The target is a thioredoxin-like fold domain-containing protein from Gammaproteobacteria.

Target sequence: MSDLIEIYSASHCPHCSAATERIRDWLADVDFELQRHNVLDDIDRAVVLGIRQTPALVINGRLVHQGPITEKHLQRLLTQQPWRD

Starting binder: SDSIDAIFDELIAAAKGKKDEKKKVFEEKVKKNKKEILEKAEEASEEAIKKLAKLILALQAIKEEVEDEEVKEEIEELQKEIEEAAKAAIKKLS

Backbone model:
């Protein structure tokens, strides 16, 4: 079963493109589906997910990170995999 | 005629528009209605908290595209005030 990774961003978010590329590199050996979403087009869902900053990373329907995404954050997420509790 | 819902709708529309519109909506609508926005948090209801969260997200989208650093700082300050009010309201509900 592949993981669903959703990136929530604003309409024009330069840092979100970089975050998308980092996630693709990070998960190059993992079977997953990647979707990008505009928080303003789906704001009710963004609020339910607890999103308060962009970019926001949602994996299998669970908010795992929001705000600027660093390599340290990505490595921590890969190691801990909080969406798989 | 400036309900929080009308302010929210105008802010969302502006966030999808040109950057000059984003600054104008923030200064003319959001700043002028700050008292009403913060009074919504005093209701301490699930509905009120959701509306404040939506406002924080709309302000974030505007801030990311506004070039005026003074306006960015004003948006950040208001986001902090709204966030603190929402946290206080959540605590009252628990």
């Amino acid at each position: 079963m592949s993981d669903l990774i959703e990136i929530y961003s604003a309409s024009h978010c330069p840092h979100c493109s970089a975050a998308t590329e980092r996630i693709r590199d990070w998960l190059a050996d993992v079977d997953f589906e990647l979707q990008r979403h505009n928080v303003l087009d789906d704001i009710d869902r963004a609020v339910v997910l607890g999103i308060r900053q962009t970019p926001a990373l949602v994996i299998n329907g669970r908010l795992v990170h929001q705000g600027p995404i660093t390599e340290k954050h990505l490595q921590r997420l890969l190691t801990q995999q909080p969406w798989r509790d | 005629s400036d309900s929080i819902d009308a302010i929210f709708d105008e802010l969302i529309a502006a966030a999808k528009g040109k950057k000059d519109e984003k600054k104008k909506v923030f200064e003319e609508k959001v700043k002028k209605n700050k008292k009403e926005i913060l009074e919504k948090a005093e209701e301490a209801s699930e509905e009120a908290i959701k509306k404040l969260a939506k406002l924080i997200l709309a302000l974030q989208a505007i801030k990311e595209e506004v070039e005026d650093e003074e306006v960015k700082e004003e948006i950040e300050e208001l986001q902090k005030e709204i966030e603190e009010a929402a946290k206080a309201a959540i605590k009252k509900l628990s």

All structures here are computer models, and the effects on binding are predicted from them, not measured.

## Trial 1: A61E/E65R

Binder A61 rests against target L40, and binder E65 lies against target H12, hydrogen bonding to its backbone. Predicted binding after A61E/E65R is worse than that of the starting design, which remains the incumbent. The variant cannot be placed reliably on the target. Putting a charge beside a leucine or losing the H12 bond could each be responsible.

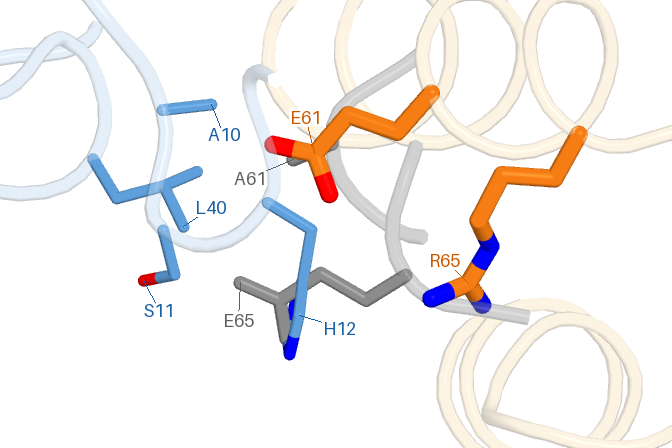
A61E/E65R near target A10, S11, H12 and L40, with old side chains in gray, new ones in orange and target residues in blue. The close-ups each come from a single predicted structure, whose polar contacts are dashed; the description keeps to bonds found in a majority of the models.

## Trial 2: E83Q

E83, in the binder's fourth helix, only grazes target R52. With E83Q, the binder is expected to bind less tightly, and the mutation is dropped. No dependable binding pose emerges. The negative charge may help near the arginine, though so faint a contact explains little.

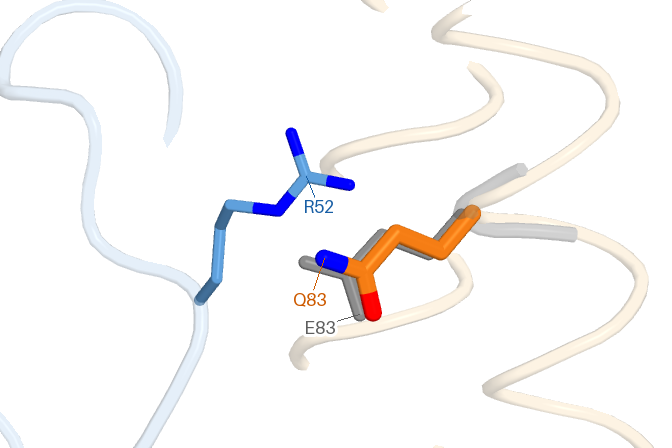
E83Q, overlaid on the earlier design's pose, beside target R52.

## Trial 3: F8A/E64L

Binder F8 has no consistent target contact, while E64 hydrogen bonds to target T54. If F8A/E64L is engineered in, the target is predicted to find the binder much the same partner, so the incumbent stays. L64 merely brushes target A10, H12 and T54. Binder I12 gains contact with target I43, and binder K54 loses its salt bridge to target D44. These gains and losses may cancel.

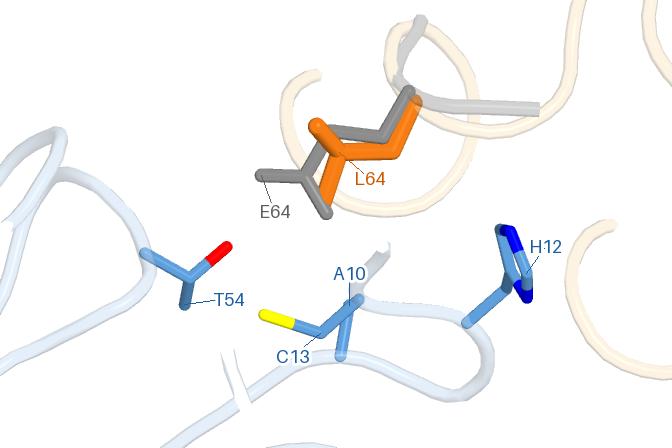
E64L near target A10, H12, C13 and T54.

## Trial 4: Q60S/E83D

Binder Q60 lightly touches target Q53, as E83 does target R52. The predicted outcome of Q60S/E83D is an improvement, and this variant becomes the incumbent. S60 hydrogen bonds to target T54, including its backbone, while D83 makes no lasting contact. Binder E64 also gains a bond to the backbone of target A10. The small serine plausibly lets helix 3 settle against the target's loops, although neither mutation is tested alone.

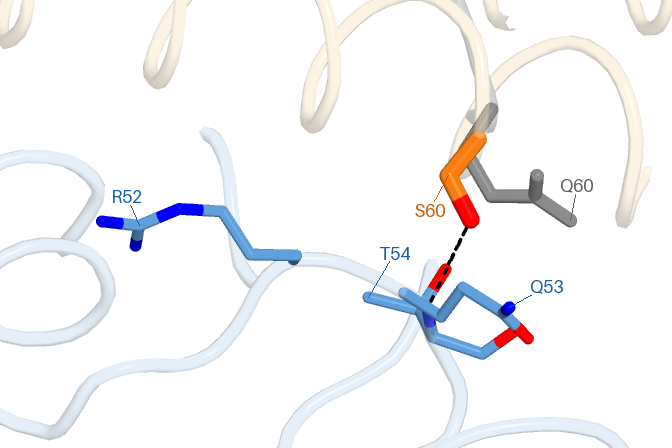
Q60S beside target R52, Q53 and T54.

## Trial 5: A53G/L57A

Binder A53 meets target V47 and R52, and L57 nestles among target V39, I43, A46, I51, R52 and Q53. Modelled binding after A53G/L57A is far worse than the incumbent's, and both are discarded. The model finds no convincing arrangement for the complex. Trimming these side chains probably leaves a hydrophobic patch unfilled, and glycine may also weaken the helix.

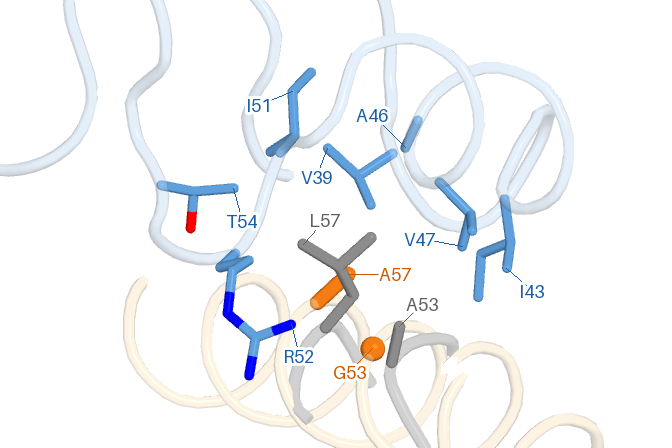
A53G/L57A facing target V39, I43, A46, V47, I51 and R52.

## Trial 6: K54V

Binder K54 lies along target I43 and forms a salt bridge with target D44. With K54V, the binder is expected to bind far less tightly, so lysine stays. The variant's position on the target is uncertain. Valine lacks lysine's reach and charge and is less suited to a helix, any of which may matter.

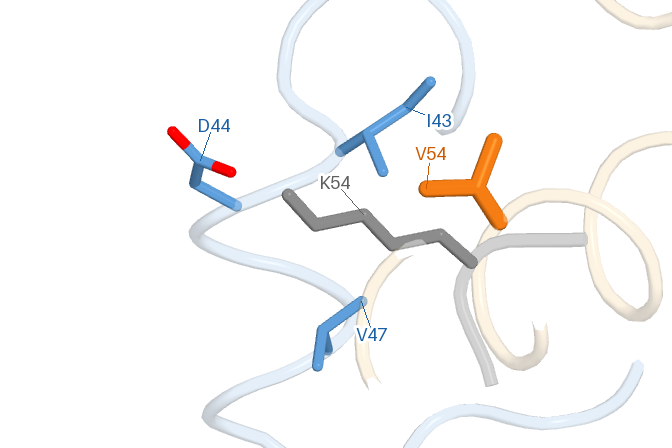
K54V near target I43, D44 and V47.

## Trial 7: L57I

Binder L57 contacts the target's V39, I43, A46 and I51, along with R52 and Q53. If L57I is introduced, the target is predicted to find the binder a tighter partner, and the mutation joins the incumbent. I57 keeps the hydrophobic contacts and adds target V47, while neighboring binder I56 takes over contact with R52. Isoleucine is the same size as leucine, so the gain likely comes from a better-fitting shape.

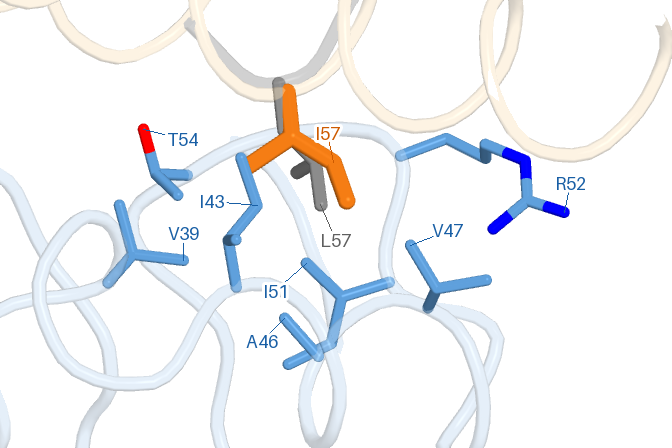
L57I among target V39, I43, A46, V47, I51 and R52.

## Trial 8: V66I

V66 sits in a binder loop and has no regular contact with the target. The computed outcome of V66I is essentially no change, and it is not kept. I66 does not engage the target either, which probably explains why the extra carbon matters so little.

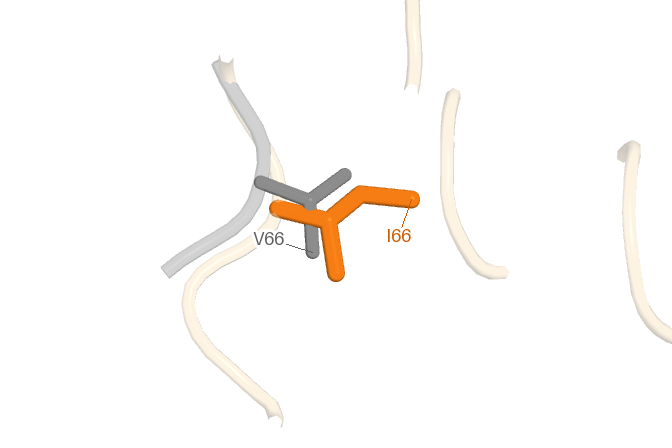
V66I, with no target residue close enough to be drawn.

## Trial 9: F8M

In the incumbent, F8 of helix 1 leans on target I43. Predicted binding after F8M is on par with that of the incumbent, which stands. M8 only skims I43, and binder I57 loses its contact with that residue. An aromatic ring appears to be optional here.

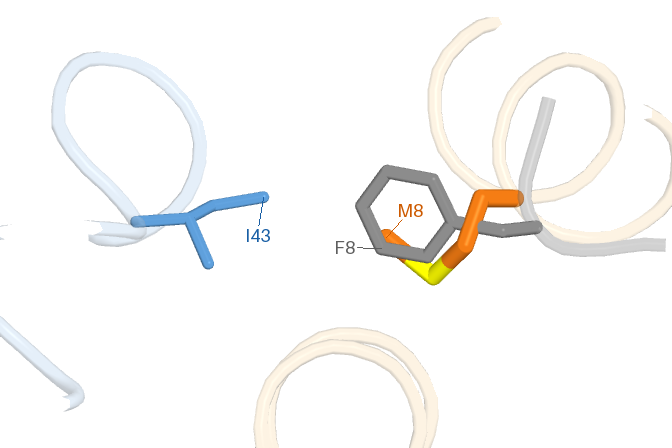
F8M beside target I43.

## Trial 10: K16R/I57Y

Binder K16 grazes target D41, and I57 fills the target's hydrophobic patch. With K16R/I57Y, the binder is expected to bind much less tightly, and neither is retained. R16 makes no stable contact. Y57 still covers the patch and hydrogen bonds to the backbone of target V47 and I51, but the pose shifts. The salt bridge from binder K54 to target D44 breaks, and binder K87 comes near the like-charged target R52. Tyrosine's bulk is the likelier cause, though it is not isolated.

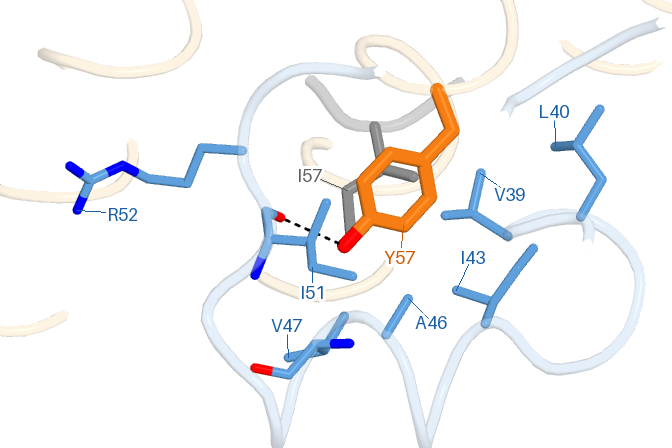
I57Y against target V39, L40, I43, A46, V47, I51 and R52.

## Trial 11: I37L/K63A

I37, in binder helix 2, does not engage the target, and K63 just reaches target Q53. If I37L/K63A is built in, the target is predicted to find the binder a looser partner, so the incumbent holds. Neither new residue makes a persistent contact. Binder Q79 gains a bond to the backbone of target R52, but binder E64 and E65 lose packing against target C13 and H12, respectively. The effect may be indirect.

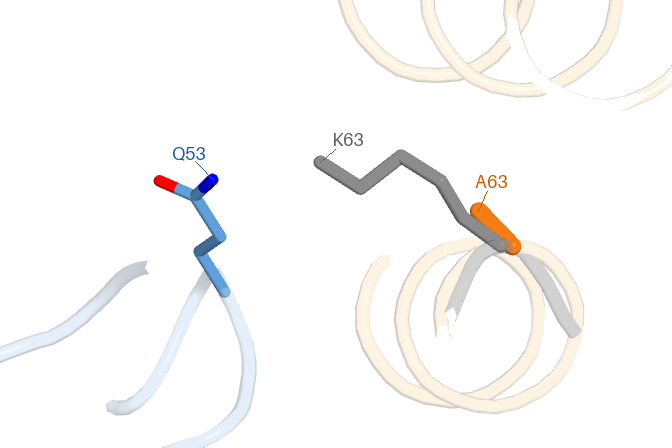
K63A near target Q53.

## Trial 12: I56K/E64K

Binder I56 lies against target R52. Binder E64 hydrogen bonds to target T54 and the A10 backbone, and also touches target C13 and P55. The predicted outcome of I56K/E64K is a steep decline, and the pair is rejected. No trustworthy pose is found. K56 would put a positive charge beside an arginine, and K64 could not accept glutamate's hydrogen bonds, so either may contribute.

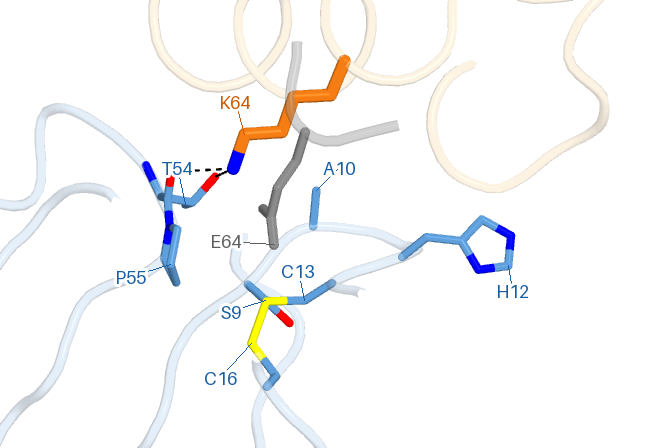
E64K near target A10, H12, C13, T54 and P55.

## Trial 13: A58S/E64D

Binder A58 is in marginal contact with target L40, while E64 spans target A10 and T54. Computed binding after A58S/E64D is far worse than that of the incumbent, which is retained. S58 still only brushes L40. D64 keeps a hydrogen bond to T54 but loses its other contacts, and binder E65 loses its bond to the backbone of target H12. Aspartate may hold its charge too close to the helix to fit this site, though the serine could share responsibility.

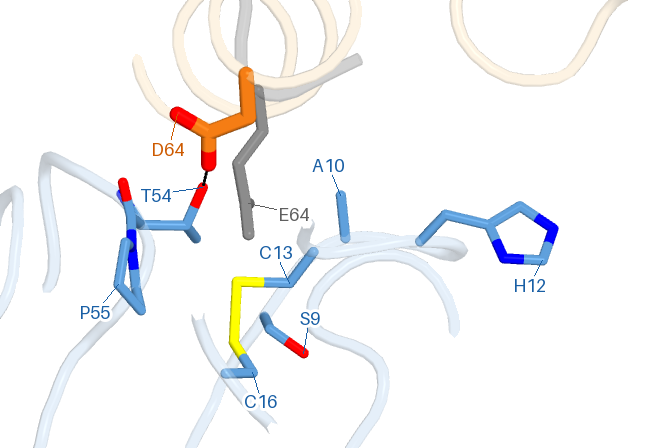
D64 in place of E64 (E64D), near target A10, H12, C13, T54 and P55.

## Trial 14: K16R/K63T

Binder K16 and K63 make glancing contact with target D41 and Q53, respectively. With K16R/K63T, the binder is expected to bind less tightly, and both lysines stay. R16 forms a salt bridge with D41 and lies against target L40, bonding to its backbone, while T63 makes no consistent contact. Binder I57 slips from target I43, and binder E64 packs less against target C13 and T54. These losses along helix 3 may outweigh arginine's gains.

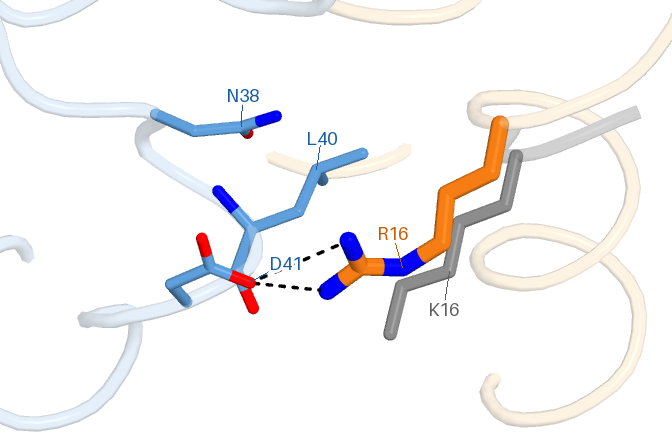
K16R near target N38, L40 and D41.

## Trial 15: I12K/I82L

Binder I12 rests on target L40, and I82 in helix 4 has no sustained target contact. If I12K/I82L is introduced, the target is predicted to find the binder a tighter partner, making this the new incumbent. K12 still lies against L40, now joined by binder F8, and L82 stays out of the interface. Lysine's carbon chain may cover L40 while its charge complements nearby target D41, but no salt bridge is seen and L82 could contribute through internal packing.

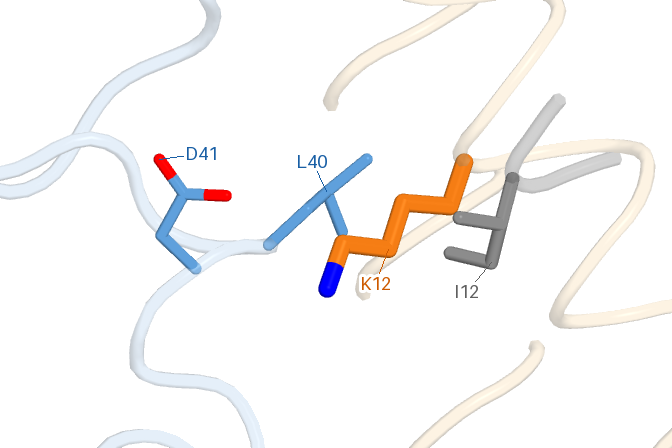
I12K beside target L40 and D41.

## Trial 16: E64L

Binder E64 contacts and hydrogen bonds to both target A10 and T54. The predicted outcome of E64L is no real change, so glutamate is kept. L64 retains only a light touch on T54. The hydrogen bonds therefore seem dispensable, perhaps because they only just repay the cost of stripping water from a charged group.

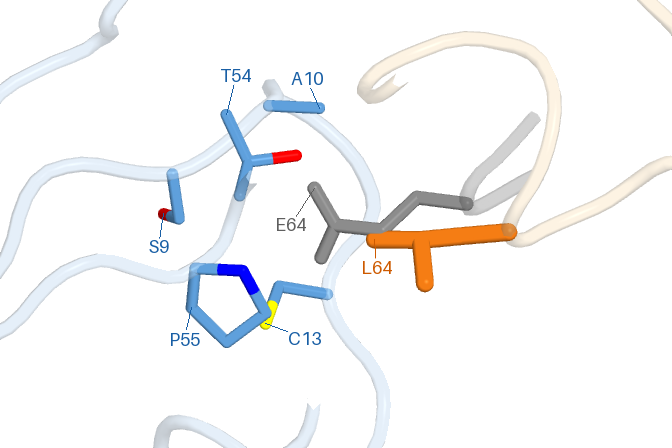
E64L near target S9, A10, C13, T54 and P55.

## What the predictions favor

The best design carries I12K/L57I/Q60S/I82L/E83D. It has a confidently modelled interface and is predicted to bind far better than the starting design.

Final binder: SDSIDAIFDELKAAAKGKKDEKKKVFEEKVKKNKKEILEKAEEASEEAIKKLAKLIIALSAIKEEVEDEEVKEEIEELQKELDEAAKAAIKKLS

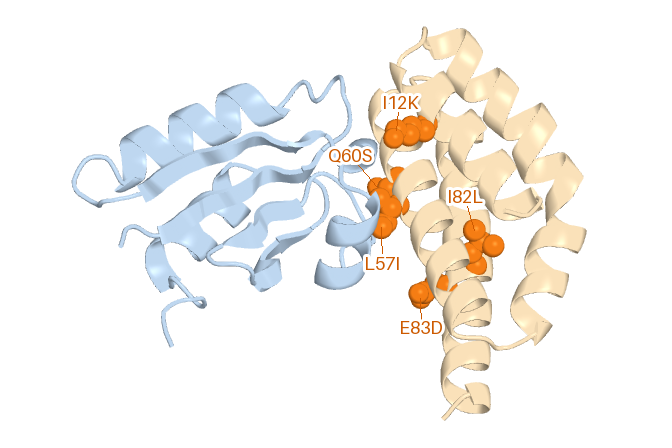
The final complex, with the target in pale blue, the binder in pale orange and side chains that differ from the start as orange spheres.

Binder helix 3 carries most of the interface. The predictions favor a medium-sized, branched hydrophobic residue at position 57, with isoleucine preferred to leucine, to fit target V39, I43, A46, V47 and I51. Beside it, binder A53 covers target V47 and binder I56 meets target R52. Position 54 favors lysine over valine, and binder K54 and K50 both pair with target D44.

Along the target's loops, the favored arrangement has a small hydrogen-bonding serine at binder position 60 facing target T54, alanine at 61 against target A10 and L40, and glutamate at 65 bonding to target S11 and H12. Position 64 accepts glutamate or leucine. From helix 1, binder F8 and K12 cover target L40, and methionine is tolerated at 8.

The predictions argue against K54V and E83Q. On the weaker evidence of paired mutations, they also disfavor alanine or tyrosine at 57, lysine at 56, lysine or aspartate at 64, A61E/E65R and replacing K63. Extra hydrogen bonds or salt bridges are not predicted to help when helix 3 loses its fit.